Changing an antibody Fv against aspartate kinase

The target is aspartate kinase: MAITLRPLNGRYAIAQLPPDAPIPSWWDGEGFTALARNDEELTLICPQERVPAGVKSDHDWMCLKFVGPFAFDQAGILLSVIRPLSEDGIGVFVTSTFNTDHLMVKAENRDRALSLLTAAGHNVSTQPH

The starting antibody, with its heavy and light chains each numbered sequentially: VH: QVQLQESGPGLVKPSETLSLTCTVSGFSASGHDIHWVRQAPGKGLEWLGVILVFGETVYNTPFTSRLTISVDTSKNQFSLKLSSVTAADTAVYYCARPKGSYFLHWGQGTLVTVSS VL: EIVLTQSPDFQSVTPKEKVTITCRASQSVSRLLHWYQQKPDQSPKLLIKHATKLHSGIPSRFSGSGSGTDFTLTINSLEAEDAATYYCQQGYGELVTFGQGTKLEIK

Predicted starting complex, target first:
Amino acid sequence: MAITLRPLNGRYAIAQLPPDAPIPSWWDGEGFTALARNDEELTLICPQERVPAGVKSDHDWMCLKFVGPFAFDQAGILLSVIRPLSEDGIGVFVTSTFNTDHLMVKAENRDRALSLLTAAGHNVSTQPH
Amino acid sequence: QVQLQESGPGLVKPSETLSLTCTVSGFSASGHDIHWVRQAPGKGLEWLGVILVFGETVYNTPFTSRLTISVDTSKNQFSLKLSSVTAADTAVYYCARPKGSYFLHWGQGTLVTVSS
Amino acid sequence: EIVLTQSPDFQSVTPKEKVTITCRASQSVSRLLHWYQQKPDQSPKLLIKHATKLHSGIPSRFSGSGSGTDFTLTINSLEAEDAATYYCQQGYGELVTFGQGTKLEIK
């Protein structure tokens, strides 16, 4: 199944805060943002420039948006994209939303990841959203 | 208008605790991170640590056993305590408010001399 | 710890000259590298943020370049008031670090 992926502008960070932390005002804004809270942590995803110095975070991720929407019962969409990356040892971070997924890979792996996705039959758009 | 001002004793005896206050205005202490940076005479800038808006602190490695950064939100004040000081702790001490990963607002600095 | 090494440590410069200061990081800091100017008895002043972005109110003769590990601050057509010490700073890691500084003096 061929998936169209659209690179987002800029670099992203994955930040970690305590599970009971209030949602910080610096997190939200333009671009892709995501938040996941459980009883162990609060994870925040945003453009990396927003993360204050001293906050525990992993930086320098590029983000690829799956061009959707997809039905919840469509099997294998995420797997078809991440399998070729995983088989070549590329680490990923994935965020799912109601309509689609966002795939993040470290910027140092960008060209290798894009080549693997193209070789697997996926399309990478040159027009950012 | 955002302002930060450091205050405290200018002279501290060796082995004692250096104690400083950063009084802030133009913003609430309860909503912002504050960093402390020092500069020994004729030397470069040295980052000491930060208190994050959630109350968590991150200290630079050499200071983890001696440094305490705290906040009193009712007084709009941040505090730095450095225990067991030596002459090597003589420096100008700054508090600074970050924006993202850089420091936009700095206090004017206060010199602390460690001497008998 | 991410070490930032500036070059040169000191430079005597002539007005109207182009001045280049470098900052090398011990590991990638992406574009989270910032430049400050400090004059004697003053607090540091932000010049360049995010490697290349000129801060509001800073003269256009200042510019920054680089990403990853190698960064440059450039002063095109130096003015006498630019005599100061310059620092790079990374905010990529959990621990903030500064370069050792570069002092510029007017000949």

All structures and shifts in binding here come from computation, not experiment.

Round 1 changes heavy valine 50 to asparagine and light histidine 50 to arginine. The valine grazes target Gly54, and the histidine rests against target Glu49. Does the pair raise, lower or preserve binding?

Result: It lowers predicted binding sharply, and the model finds no reliable placement for the antibody. Arginine might seem a natural partner for glutamate, but opposite charges help only if the geometry fits. Either change could be responsible, and neither is kept.

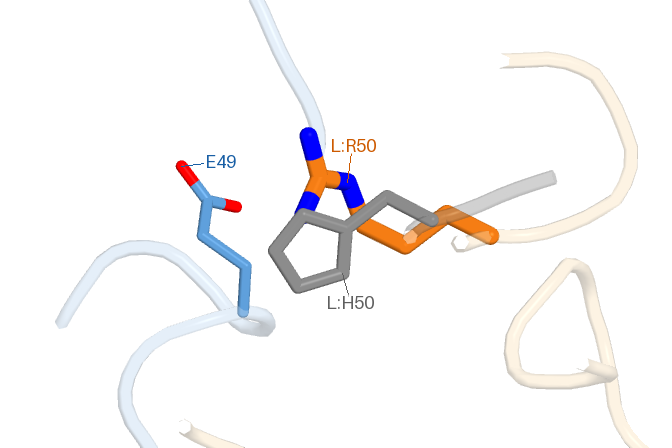
Light histidine 50 to arginine beside target Glu49, with the old side chain gray, the new one orange and the target blue. Dashes in these pictures mark polar contacts in a single prediction; only those that persist from model to model count as bonds in the text.

Round 2 changes heavy phenylalanine 54 to arginine. The ring lies against target Leu17, Ala21 and Pro22. What is this likely to do to binding?

Result: Likely diminish it greatly. No convincing complex forms, and the change is dropped. A long, charged side chain is probably a poor neighbor for this nonpolar patch.

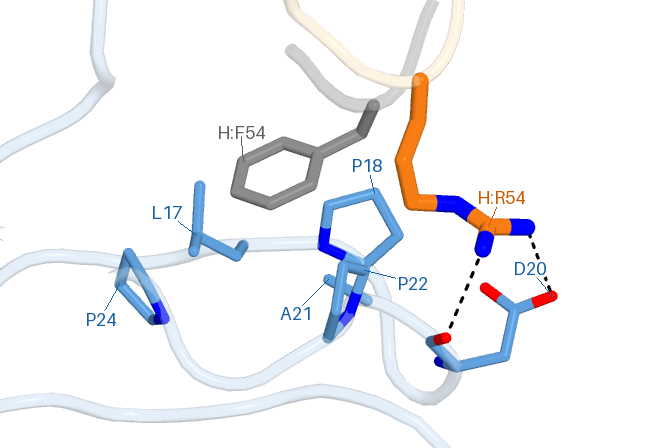
Heavy phenylalanine 54 to arginine, near target Leu17, Ala21 and Pro22.

Round 3 changes light serine 30 to tyrosine. The serine hydrogen-bonds to target Gln48 and Asp60 and sits snugly against the latter. Does this give the target a stronger partner than the running best?

Result: No, a much weaker one is predicted, with no dependable binding position. Both side chains carry a hydroxyl, but tyrosine holds it much farther out, probably beyond where those bonds can form. Serine stays.

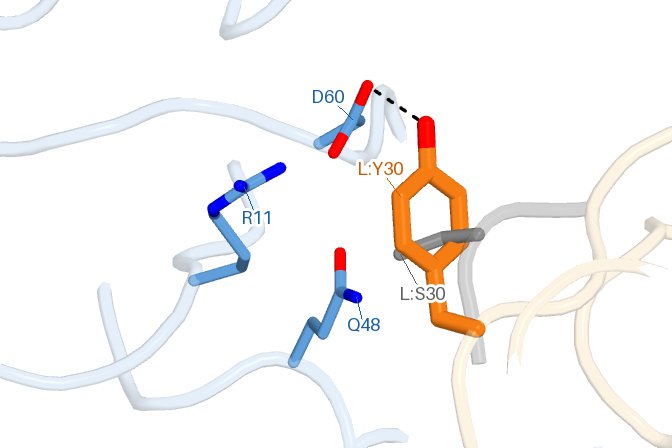
Light serine 30 to tyrosine, with target Arg11, Gln48 and Asp60.

Round 4 changes heavy histidine 35 to tyrosine and light glutamate 94 to histidine. Heavy His35 presses on target Ala53, while light Glu94 only brushes target Gly54 and Lys56. Does the pair undermine what the running best does well?

Result: No, it keeps pace in the prediction, though it is not adopted. Heavy Tyr35 stays against target Ala53 and hydrogen-bonds to its backbone, and light His94 bonds to the backbone of target Gly54. However, heavy Gly100 loses its backbone bond to target Ala53, and heavy Glu56 loses its contact with target Pro18. The gains and losses may cancel.

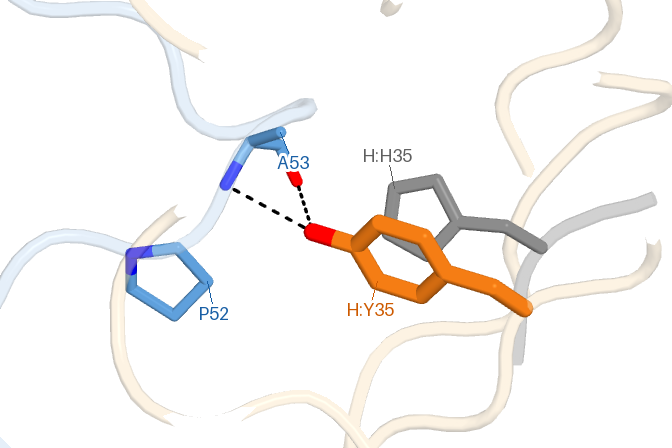
Heavy histidine 35 to tyrosine, beside target Pro52 and Ala53.

Round 5 changes light leucine 32, which leans on target His59, to tyrosine. Does this raise, lower or preserve binding?

Result: It lowers computed binding by a wide margin, leaving no trustworthy structure to inspect. The larger, rigid ring may not fit where leucine does, and the change is set aside.

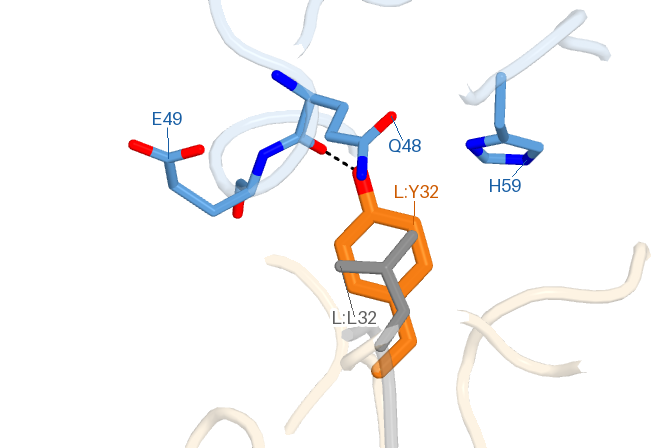
Light leucine 32 to tyrosine, with target Gln48, Glu49 and His59.

Round 6 changes heavy glycine 100 to glutamine and light leucine 32 to arginine. The glycine makes a backbone-to-backbone hydrogen bond with target Ala53, and the leucine meets target His59. What is the pair likely to do to binding?

Result: Likely diminish it severely. The antibody cannot be placed with confidence, so the start remains the running best. A side chain at heavy 100 could obstruct the close backbone approach, or a charge at light 32 could spoil the packing, but the two effects cannot be separated.

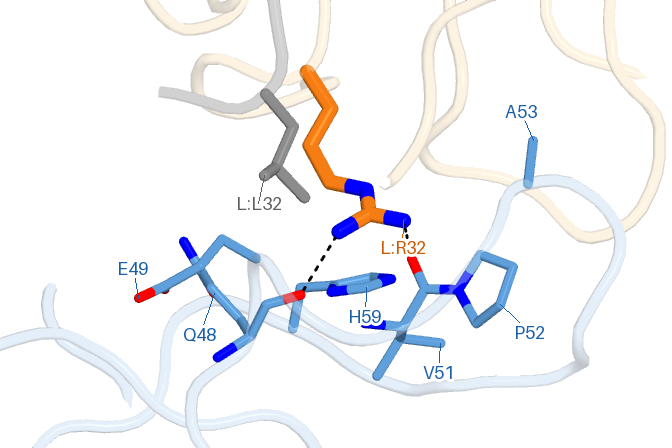
Light leucine 32 to arginine, near target Gln48, Glu49, Ala53 and His59.

Round 7 changes light glutamate 94 to glutamine. The glutamate makes only glancing contact with target Gly54 and Lys56. Does the target get a stronger partner than the running best?

Result: Yes, a far stronger one by prediction, and it becomes the running best. Light Gln94 hydrogen-bonds to the backbone of target Gly54 and settles against both Gly54 and Lys56. Heavy Leu52 now reaches target Gly54 too. Glutamine is about the size of glutamate, but its neutral amide can donate a hydrogen bond and is easier to bury, which plausibly explains the gain. Histidine made a similar bond in round 4, where the accompanying change may have masked any benefit.

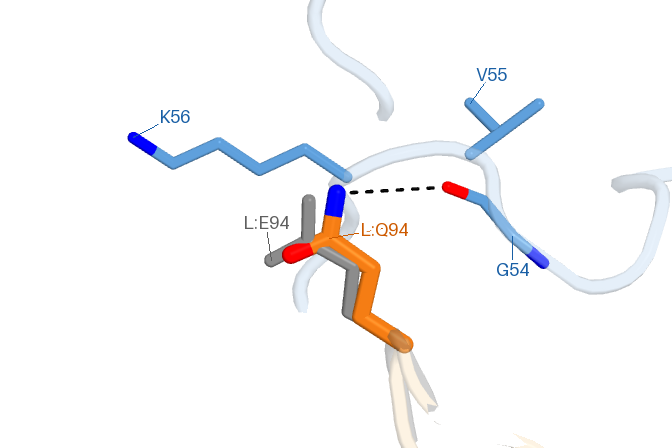
Light glutamate 94 to glutamine, with target Gly54, Val55 and Lys56.

Round 8 changes heavy phenylalanine 54 to glycine and light lysine 53 to threonine. In the running best, the ring touches target Ala21 and Pro22, and the lysine has no lasting target contact. Does the pair undermine what that design does well?

Result: No, it builds on it. Predicted binding improves, and both changes join the running best. Heavy Gly54 only skims target Pro22, light Thr53 makes no consistent contact, and heavy Leu52 loses its packing against target Gly54. These contacts do not explain the gain, and neither change can be credited alone. The ring appears dispensable here, which suggests that round 2 suffered from adding arginine more than from removing phenylalanine.

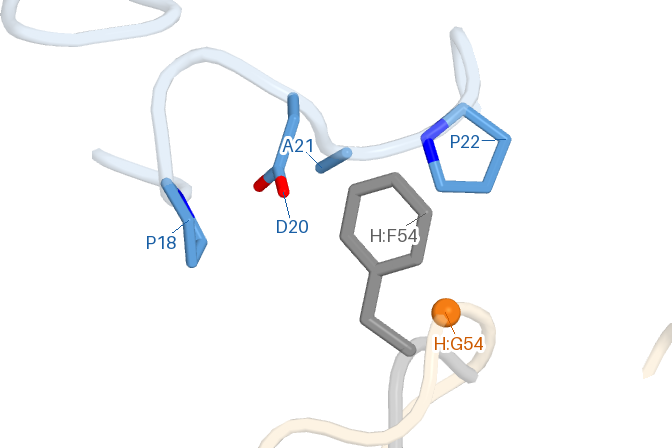
Heavy phenylalanine 54 to glycine, near target Pro18, Ala21 and Pro22.

Round 9 changes light serine 30 to tyrosine and light leucine 32 to threonine. The serine bonds to target Gln48 and Asp60, and the leucine now lies against target Gln48 and His59. Does the pair raise, lower or preserve binding?

Result: It lowers modelled binding steeply and is discarded. Light Tyr30 rests on target Arg11 and Gln48 without serine's hydrogen bonds, while light Thr32 holds no stable contact. Threonine is probably too short, although tyrosine alone was already costly in round 3.

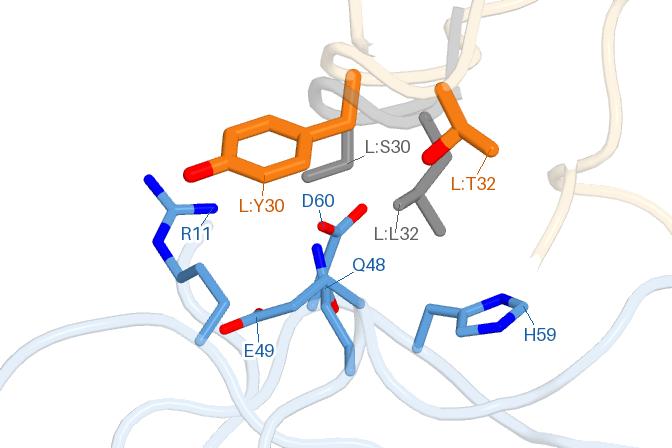
Light serine 30 to tyrosine and leucine 32 to threonine, with target Arg11, Gln48, His59 and Asp60.

Round 10 changes heavy glutamate 56, which sits against target Pro18, to threonine. What is this likely to do to binding?

Result: Likely nothing, and glutamate stays. The shorter threonine scarcely reaches target Pro18, so that contact seems to contribute little.

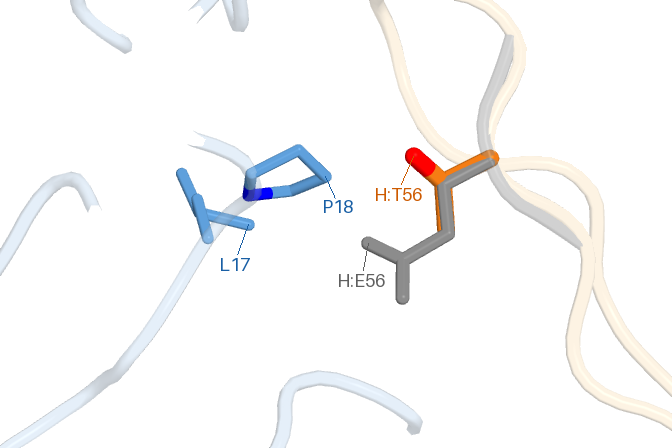
Heavy glutamate 56 to threonine, beside target Leu17 and Pro18.

Round 11 changes heavy serine 101 to histidine and light histidine 50 to asparagine. The serine brushes target Glu49, Val51 and Ala53, and light His50 presses against target Glu49. Does the pair give the target a stronger partner than the running best?

Result: No, a far weaker one is expected, and neither change is kept. Heavy His101 lies against target Glu49 and bonds to its backbone, but light Asn50 hardly reaches that residue. Heavy His35 loses a hydrogen bond it makes to the target Ala53 backbone in the running best, and light Ser30 loses its packing against target Asp60. The new bond apparently cannot repay these scattered losses.

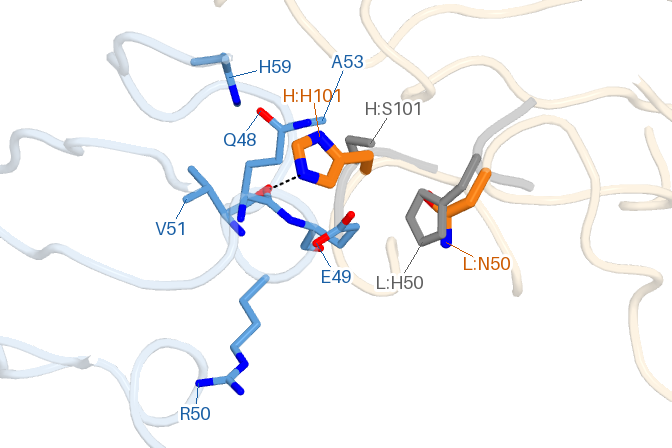
Heavy serine 101 to histidine and light histidine 50 to asparagine, near target Glu49, Val51 and Ala53.

Round 12 changes heavy leucine 52, which rests on target Val55, to phenylalanine. Does this undermine what the running best does well?

Result: Yes, it badly undermines predicted binding, so leucine stays. The ring contacts both target Gly54 and Val55, but light Gln94 loses its bond to the target Gly54 backbone. The extra bulk probably displaces a more valuable interaction.

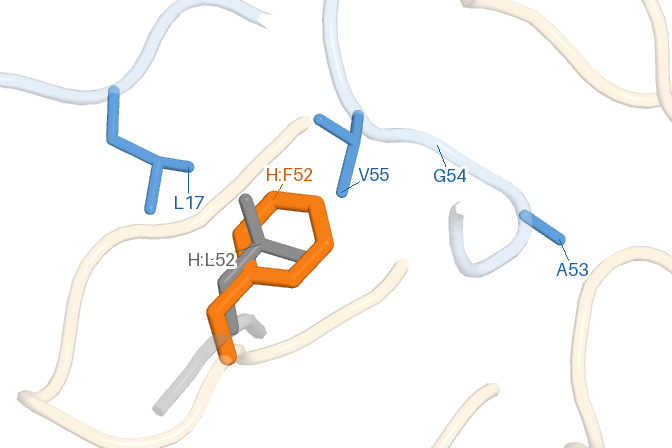
Heavy leucine 52 to phenylalanine, with target Leu17, Ala53, Gly54 and Val55.

Round 13 changes heavy valine 50, which just grazes target Gly54, to threonine. Does this raise, lower or preserve binding?

Result: It preserves computed binding, and the running best stands. Threonine makes the same faint contact, and its valine-like branched shape probably explains why it is tolerated.

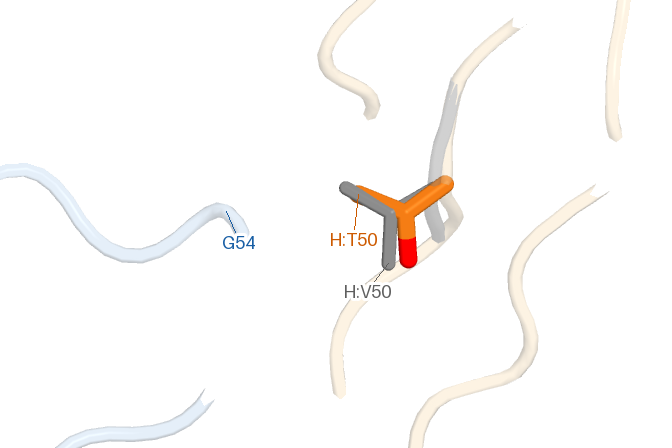
Heavy valine 50 to threonine, beside target Gly54.

Round 14 changes heavy valine 58 to methionine. This valine also has only a marginal contact with target Gly54. What is the change likely to do to binding?

Result: Likely diminish it greatly, and it is not kept. Methionine touches target Gly54 just as faintly, while heavy His35 loses its bond to the target Ala53 backbone. The longer side chain may act indirectly by shifting its neighbors.

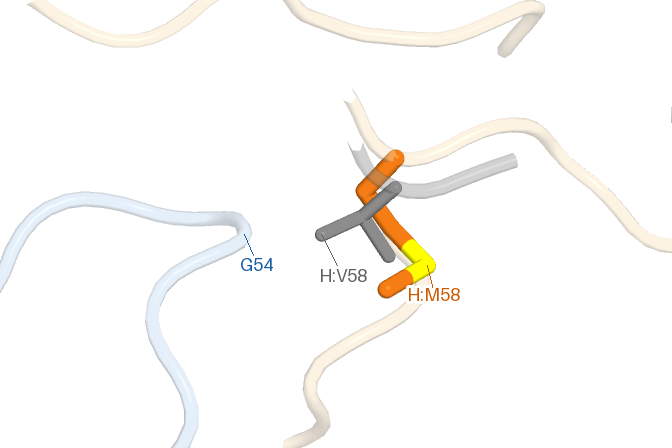
Heavy valine 58 to methionine, beside target Gly54.

The best design overall comes from round 8 and carries light glutamate 94 to glutamine, heavy phenylalanine 54 to glycine and light lysine 53 to threonine. It is predicted to bind far better than the start, with moderate confidence in the modelled interface.

Its sequence is: VH: QVQLQESGPGLVKPSETLSLTCTVSGFSASGHDIHWVRQAPGKGLEWLGVILVGGETVYNTPFTSRLTISVDTSKNQFSLKLSSVTAADTAVYYCARPKGSYFLHWGQGTLVTVSS VL: EIVLTQSPDFQSVTPKEKVTITCRASQSVSRLLHWYQQKPDQSPKLLIKHATTLHSGIPSRFSGSGSGTDFTLTINSLEAEDAATYYCQQGYGQLVTFGQGTKLEIK

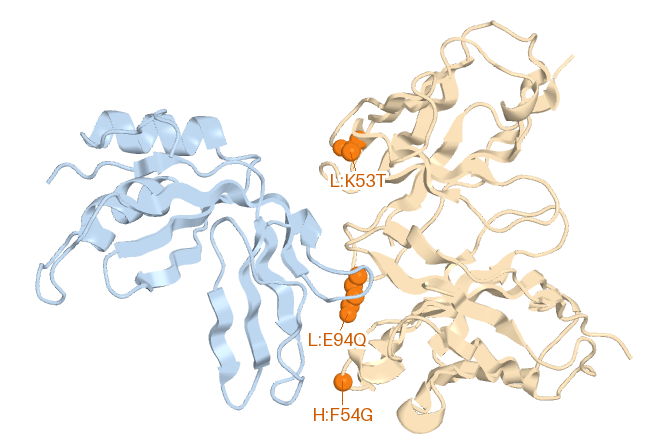
The whole final complex, with the target pale blue, the antibody pale orange and the side chains that differ from the start as orange spheres.

What does this target want from a binder? The predictions favor hydrogen bonds to the loop backbone at target Ala53 and Gly54. Heavy His35 and the backbone of heavy Gly100 bond to the alanine, with heavy Phe103 packed against it. A neutral donor at light 94, glutamine in place of glutamate, engages the glycine and gives the clearest single gain. Nearby, a medium-sized nonpolar leucine at heavy 52 covers target Val55.

Elsewhere on the light chain, they favor a small hydroxyl at position 30 for target Gln48 and Asp60, and leucine at 32 for target Gln48 and His59. Light His50 meets target Glu49 and light Tyr92 meets target His59, though the first is changed only in pairs and the second never.

There is some freedom, since threonine is tolerated at heavy 50 or 56, and heavy 54 can be glycine, at least alongside light Thr53. The predictions disfavor arginine at heavy 54, tyrosine at light 30 or 32, phenylalanine at heavy 52 and methionine at heavy 58. Above all, they argue against added bulk that costs existing hydrogen bonds.